The target is flagellar basal-body rod protein FlgC from Chromatiaceae.

Target sequence: MSDLFRIFNTSASALTAQSVRLNTVASNMANASTTASSPEATYRGKQVLFQTVIDQEDPNGVAMPVRVAGIVDSECEPIPTYEPNHPHANKDGYVFRPAINVVEEMANMMSASRSYEANVEVLTTTRALLQRTLQVGQS

Starting binder: SLTQAEADEIAAHFDESIVPKYSDEDILLLIKTHNGRAKAAKEKLEELLKNGGSDDEAKEVIADYLTNAKNINILQAELIKRQ

Predicted starting complex, target first:
Amino acid sequence: MSDLFRIFNTSASALTAQSVRLNTVASNMANASTTASSPEATYRGKQVLFQTVIDQEDPNGVAMPVRVAGIVDSECEPIPTYEPNHPHANKDGYVFRPAINVVEEMANMMSASRSYEANVEVLTTTRALLQRTLQVGQS
Amino acid sequence: SLTQAEADEIAAHFDESIVPKYSDEDILLLIKTHNGRAKAAKEKLEELLKNGGSDDEAKEVIADYLTNAKNINILQAELIKRQ
Repeated sequence: MSDLFRIFNTSASALTAQSVRLNTVASNMANASTTASSPEATYRGKQVLFQTVIDQEDPNGVAMPVRVAGIVDSECEPIPTYEPNHPHANKDGYVFRPAINVVEEMANMMSASRSYEANVEVLTTTRALLQRTLQVGQS
Repeated sequence: SLTQAEADEIAAHFDESIVPKYSDEDILLLIKTHNGRAKAAKEKLEELLKNGGSDDEAKEVIADYLTNAKNINILQAELIKRQ
């Protein structure tokens, strides 16, 4: 009984963590073609930092929850392009774009989506089993 | 208790304000329905990656995936609240 509740809560925590990763991919994709007049004004790609929550009360460690430790800006510098006629060109004729690889972001999306969908299956299966177990115990 | 056809319609026009009114059984069906829609969106993204589809098409498919994932998270949070 307690193992099923722990599995359900771990899957729910994993779902939340993966959805943050998916949203970060979407933000990077939506901003990948934005332009700015300076590096400081340029959108920087976002990266999610994860950490495993250590459950000291459960030395078995079978279902360790994961949470988002933070969202940080990529250290990759914006990419300057000489486009003097561009509306966002600075006085030197340069336009700045984020250092974001769209193909890499799509691959990150695919990886995150596999984990997300698997956790949904675990969550729904575990919840259904919990409901049946509670109903049997009440009879 | 929702039929699958009713769940499909609700998922297509999801209104999170009425989630507290659903039974646990109906919430589980809605979660499964949204997960199916997310898997379909992921399959579309795989096609775009293989065929070299436009970035705009990819953004639209990713947005569709994320809408379904968001709705799953809302539904799941309601189940946790009811524990």

All structures and outcomes here are computed by a model, so they are plausible predictions that no measurement has confirmed.

## Candidate 1

K42Y and E46F replace two charged binder residues that lie against target M110; K42 also touches target S113 and forms a salt bridge with E117. The pair is computed to be strongly unfavorable. No reliable pose emerges, so the lost salt bridge is only a suspected cause.

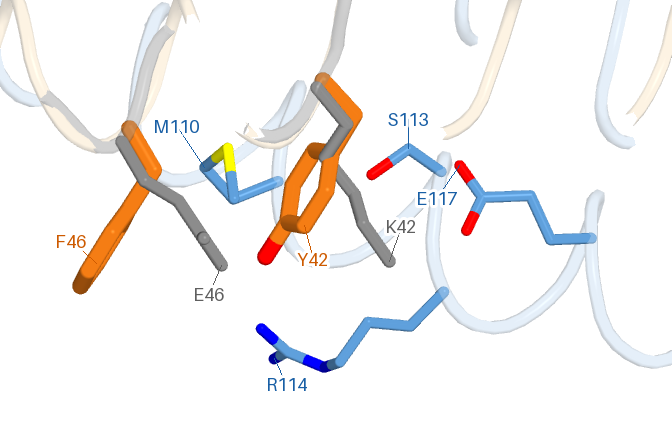
K42Y and E46F are overlaid on the earlier pose near target M110, S113, R114 and E117, with old side chains gray, new ones orange and target residues blue. Throughout, dashed lines are the polar contacts of just the one model drawn; the description keeps to bonds found in a majority of the models.

## Candidate 2

I31T alters a contact with target T124, and A69W enlarges an alanine nestled against target Y116. By the model, this candidate is far less likely to bind than the start. It cannot be placed with confidence; tryptophan may be too bulky here, though I31T could contribute.

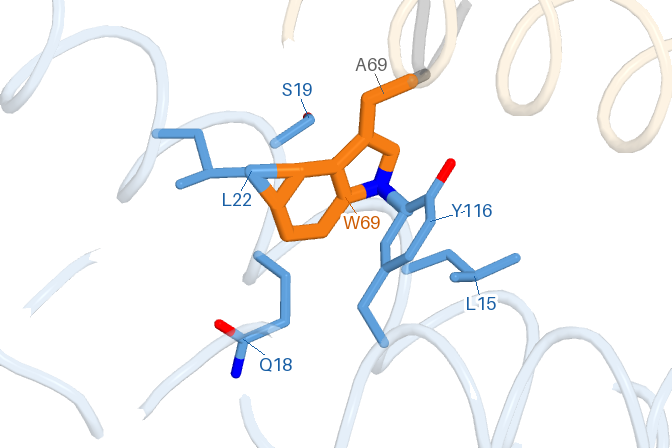
A69W is shown with target L15, Q18, S19, L22 and Y116.

## Candidate 3

K39R and K42R exchange lysines that pair with target E121 and E117, respectively. The result is computed to be strongly favorable and becomes the running best. R39 reaches both glutamates, R42 holds E117 despite approaching the positive target R114, and binder E46 gains a salt bridge to R114. Arginine's broad charged group probably suits this network.

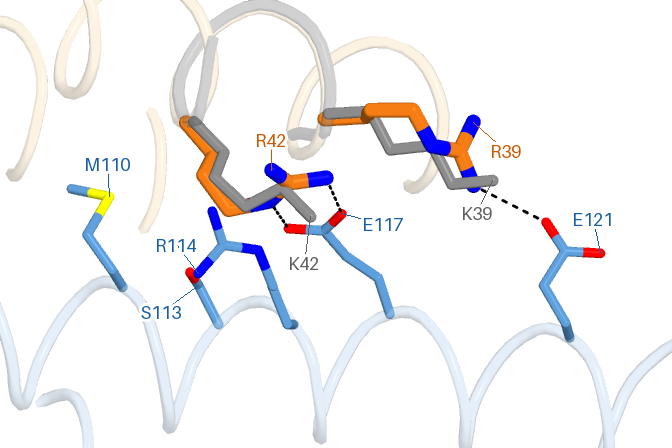
K39R and K42R are shown with target M110, S113, R114, E117 and E121.

## Candidate 4

E25A shortens a residue grazing target Q131, while L79F replaces a leucine against target F8 and R127. Binding becomes much less likely, by the model. F79 retains only R127, and binder I80 and Q76 lose target F8 and A12, respectively. The rigid ring may disturb packing at this helix end.

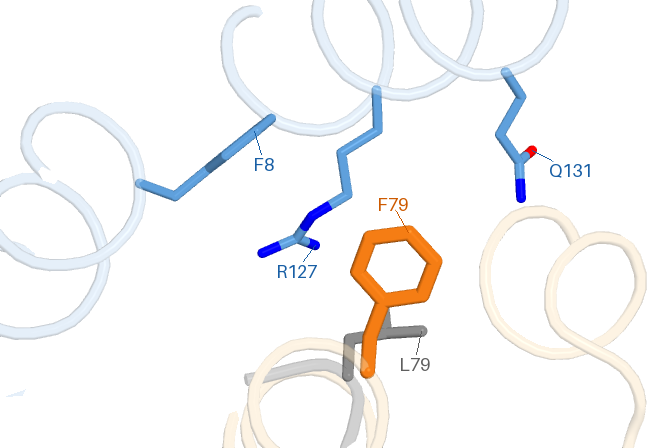
L79F is shown with target F8, R127 and Q131.

## Candidate 5

L49M changes a contact with target M106, and N73L removes an amide hydrogen-bonded to target S19 and Y116. The computed effect is neutral, leaving candidate 3 the running best. M49 still meets M106, while L73 rests on target L15 and S19, perhaps replacing polar bonds with comparable packing.

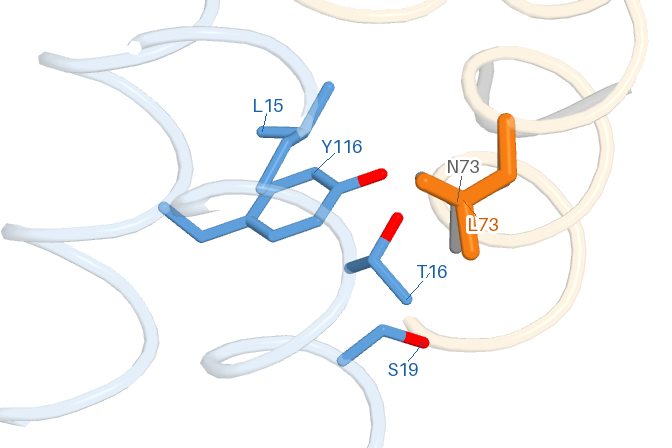
N73L is shown with target L15, T16, S19 and Y116.

## Candidate 6

D24Q neutralizes the partner of target R127, and I31V trims a side chain on target T124. The model finds binding about equally likely. Q24 hydrogen-bonds to target R127 and Q131, which may offset the lost salt bridge, and V31 still reaches T124.

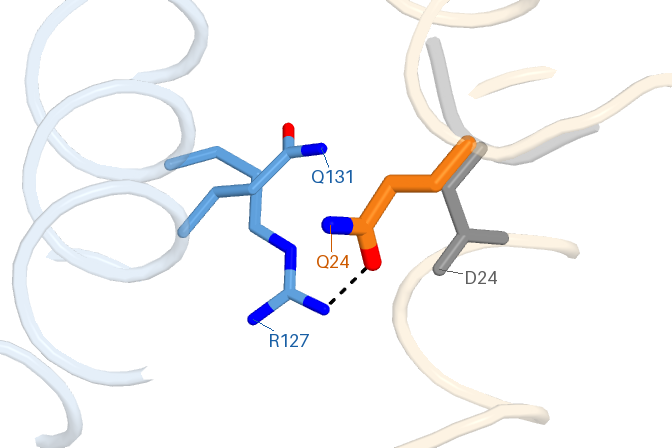
D24Q is shown with target R127 and Q131.

## Candidate 7

A5E lies away from the interface, while D24E lengthens the acid paired with target R127. Together they are computed to be neutral. E5 stays out of contact, and E24 keeps the salt bridge while touching target Q131, suggesting that either acid fits.

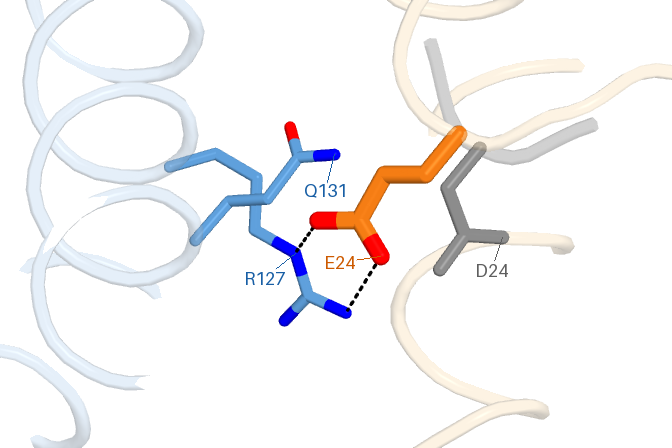
D24E is shown with target R127 and Q131.

## Candidate 8

L49F enlarges the residue on target M106, and Q76V replaces a glutamine against target A12 and L123. This candidate is more likely to bind, by the model, and both mutations carry forward. F49 spans target V103, M106 and M110, V76 keeps L123, and binder L45 and A58 gain target M109 and M106, respectively. Either mutation could suit these nonpolar surfaces better.

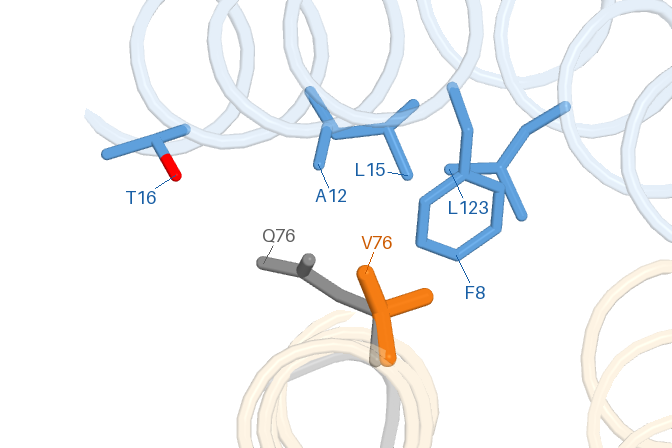
Q76V is shown with target F8, A12, L15, T16 and L123.

## Candidate 9

F49N removes the ring covering target V103, M106 and M110, and I80V shortens a residue on target F8. The computed likelihood of binding hardly moves. N49 retains both methionines and V80 retains F8, so the ring appears dispensable, even though neighboring packing thins.

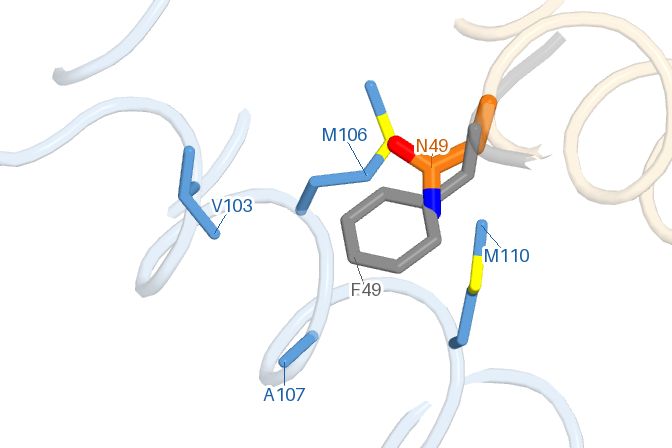
F49N is shown with target V103, M106, A107 and M110.

## Candidate 10

K21F changes a residue with no lasting target contact, and D55M one that just brushes target V102. By the model, the candidate is about as likely to bind as the running best. F21 remains unengaged, while M55 meets target M29 and V102, perhaps too peripherally to matter.

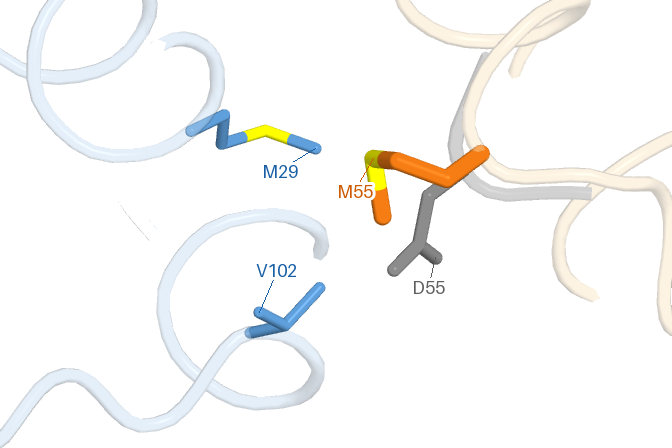
D55M is shown with target M29 and V102.

## Candidate 11

D55M, beside target V102, now accompanies I80Q, which replaces an isoleucine on target F8. This combination is computed to be neutral. M55 again reaches target M29 and V102, and Q80 still leans on F8, suggesting that this contact tolerates a polar residue.

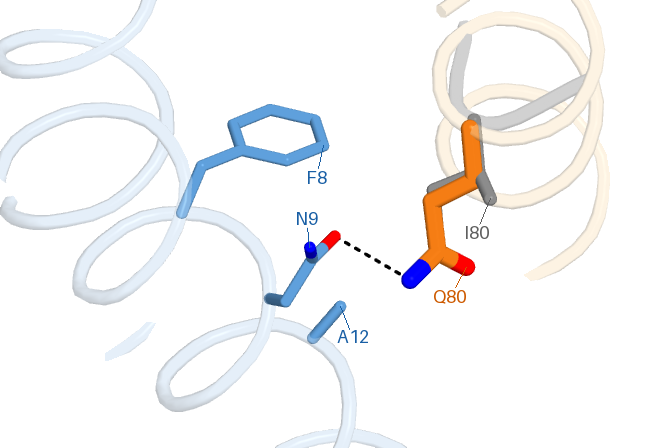
I80Q is shown with target F8, N9 and A12.

## Candidate 12

R42K replaces the arginine against target S113, R114 and E117, and N73Y the amide bonded to target S19 and Y116. The model makes binding far less likely. K42 keeps only the E117 salt bridge, Y73 trades its hydrogen bonds for contact with target T16 and S19, and binder N35 loses E117. Arginine's loss, tyrosine's bulk or both may be responsible.

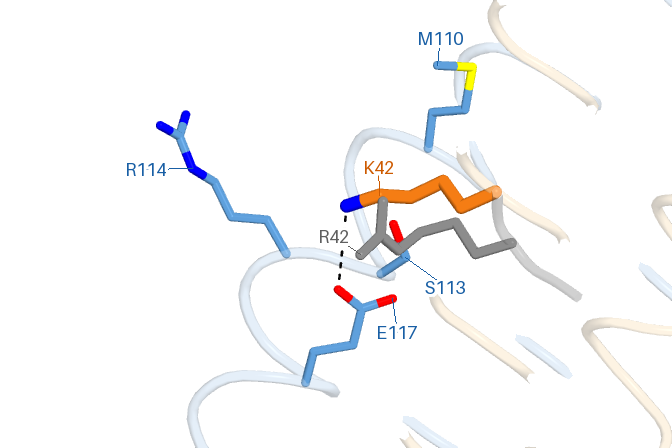
R42K is shown with target M110, S113, R114 and E117.

## Candidate 13

L28D replaces a leucine spanning target T124, R127 and A128, and E46N an acid that touches target M110 and pairs with R114. The computed outcome is essentially unchanged. D28 forms a salt bridge with R127 and a hydrogen bond with target Q131, while N46 keeps only M110. The new polar bonds may balance the losses.

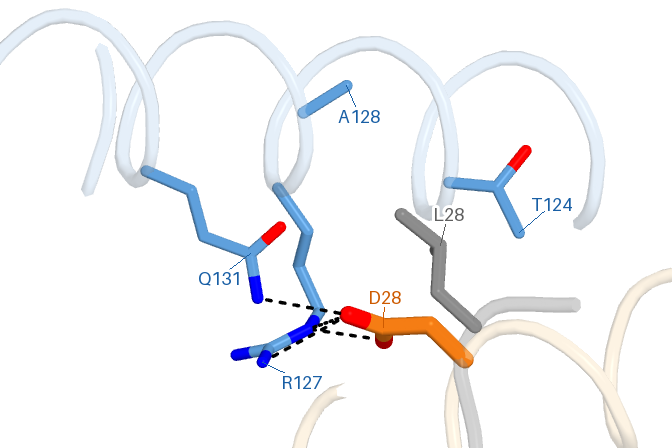
L28D is shown with target T124, R127, A128 and Q131.

## Candidate 14

I62S shrinks a residue on target A26, M29 and M109, and L66I reshapes one on target L22 and N23. Binding is about as likely as before, by the model. S62 scarcely reaches the target, but I66 adds A26 and M109 to its contacts, plausibly covering the vacated surface.

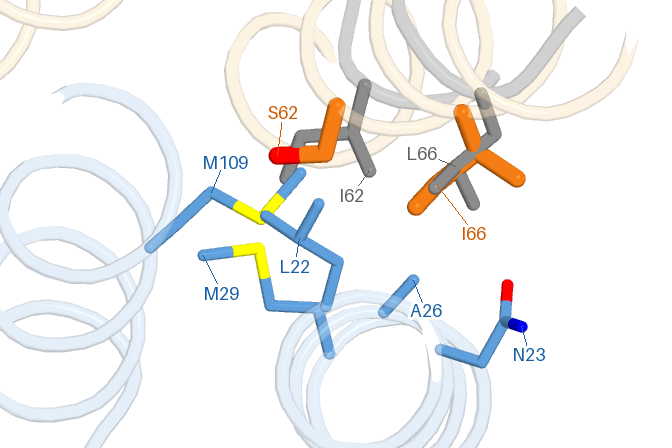
I62S and L66I are shown with target L22, N23, A26, M29 and M109.

## Candidate 15

L45R replaces a leucine among target M106, M109 and M110, and K59F a lysine skimming target M29 and A30. The mutations are computed to be highly unfavorable. The binder shifts, neither new residue holds a contact, and binder N35 loses its bond to target E121. The cost of burying a charge among methionines is a likely reason.

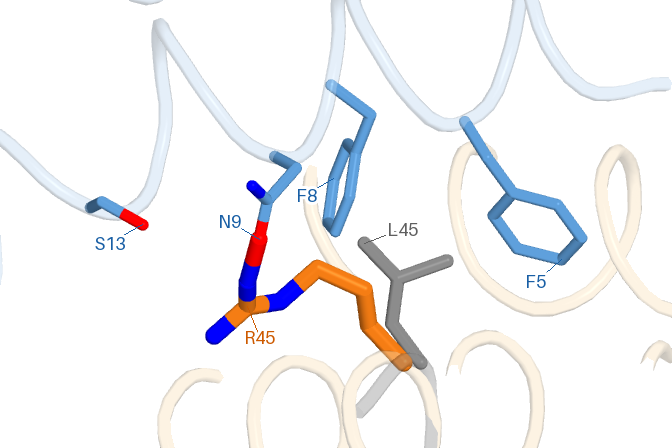
L45R is shown with the old binder overlaid on the new pose, near target F5, F8, N9 and S13.

## Candidate 16

R39Y removes the partner of target E121, and L79E replaces a leucine resting on target R127. The model computes little net change. Y39 only grazes target E117, while E79 pairs with R127 and touches target F8, so one salt bridge may compensate for another.

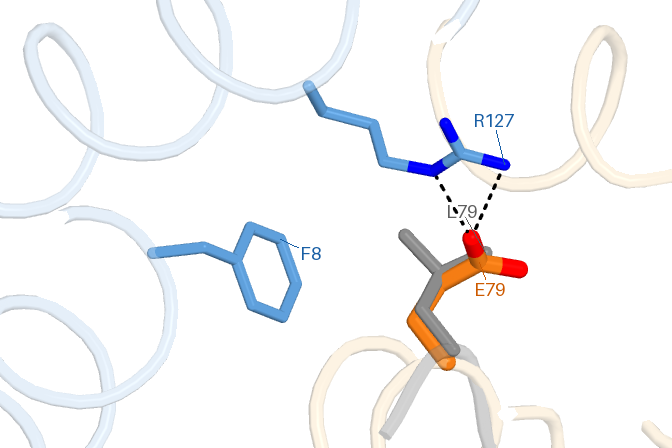
L79E is shown with target F8 and R127.

## Candidate 17

K32D reverses a charge lying against target T124, and R39K restores lysine opposite target E121. Their computed effect is neutral. D32 hydrogen-bonds to T124, and K39 keeps the salt bridge. This hints that candidate 3 owes more to R42, although no variant isolates it.

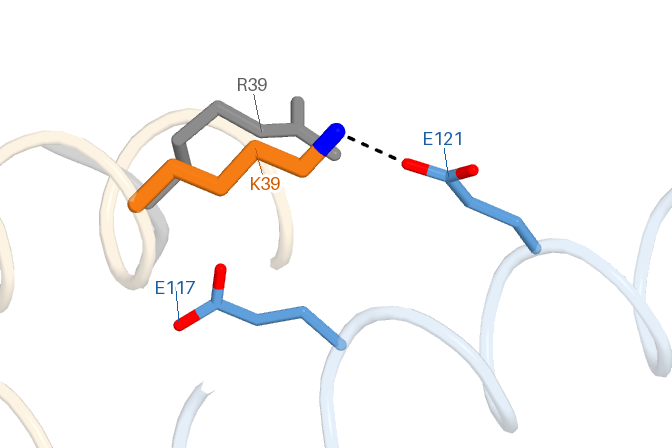
R39K is shown with target E117 and E121.

## Candidate 18

L45I alters the branching against target M106, M109 and M110, and A69R extends the alanine on target Y116. This candidate is much less likely to bind, by the model. Both positions keep their contacts, and R69 adds target L22, but binder F49, A58 and I62 each lose some packing. As with A69W, a large side chain may wedge the helices apart, though the contacts do not settle this.

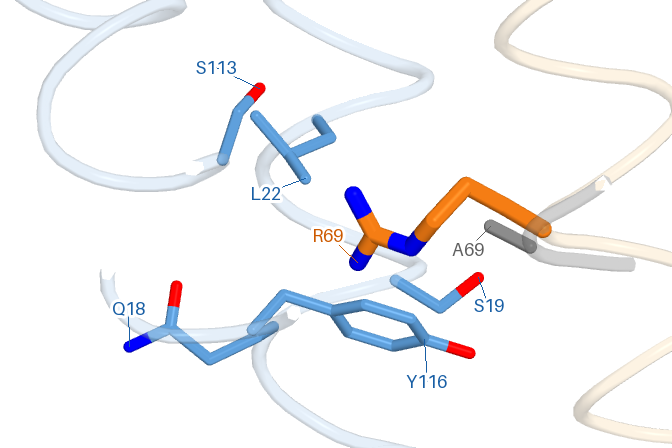
A69R is shown with target Q18, S19, L22, S113 and Y116.

## The resulting design

Candidate 8 is the overall best, carrying K39R, K42R, L49F and Q76V. By the model, it is far more likely to bind than the start.

Final binder: SLTQAEADEIAAHFDESIVPKYSDEDILLLIKTHNGRARAAREKLEELFKNGGSDDEAKEVIADYLTNAKNINILVAELIKRQ

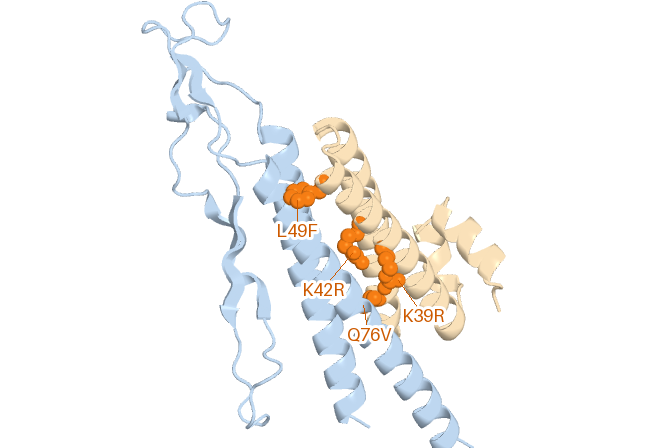
The whole complex shows the target in pale blue, the binder in pale orange, and K39R, K42R, L49F and Q76V as orange spheres.

## What FlgC wants from a binder

The predictions favor two binder helices that combine a charged center with nonpolar packing on either side. At the center, arginine at binder position 42 faces target E117, while either arginine or lysine at 39 serves target E121. Binder N35 and Y65 add hydrogen bonds there but are never varied.

On one side, the target's methionines favor a nonpolar residue such as leucine at binder position 45. On the other, target Y116 appears to need a small neighbor at binder position 69. Binder F49 and V76 are favored together, although the ring seems replaceable. Near target R127, acids or an amide are tolerated at binder position 24, and positions 28, 55 and 80 also allow varied chemistry.

The predictions argue against a positive charge at binder position 45, bulk at 69, and aromatic rings at 42 and 46 together, at 73 or at 79. Each warning is an inference from paired mutations.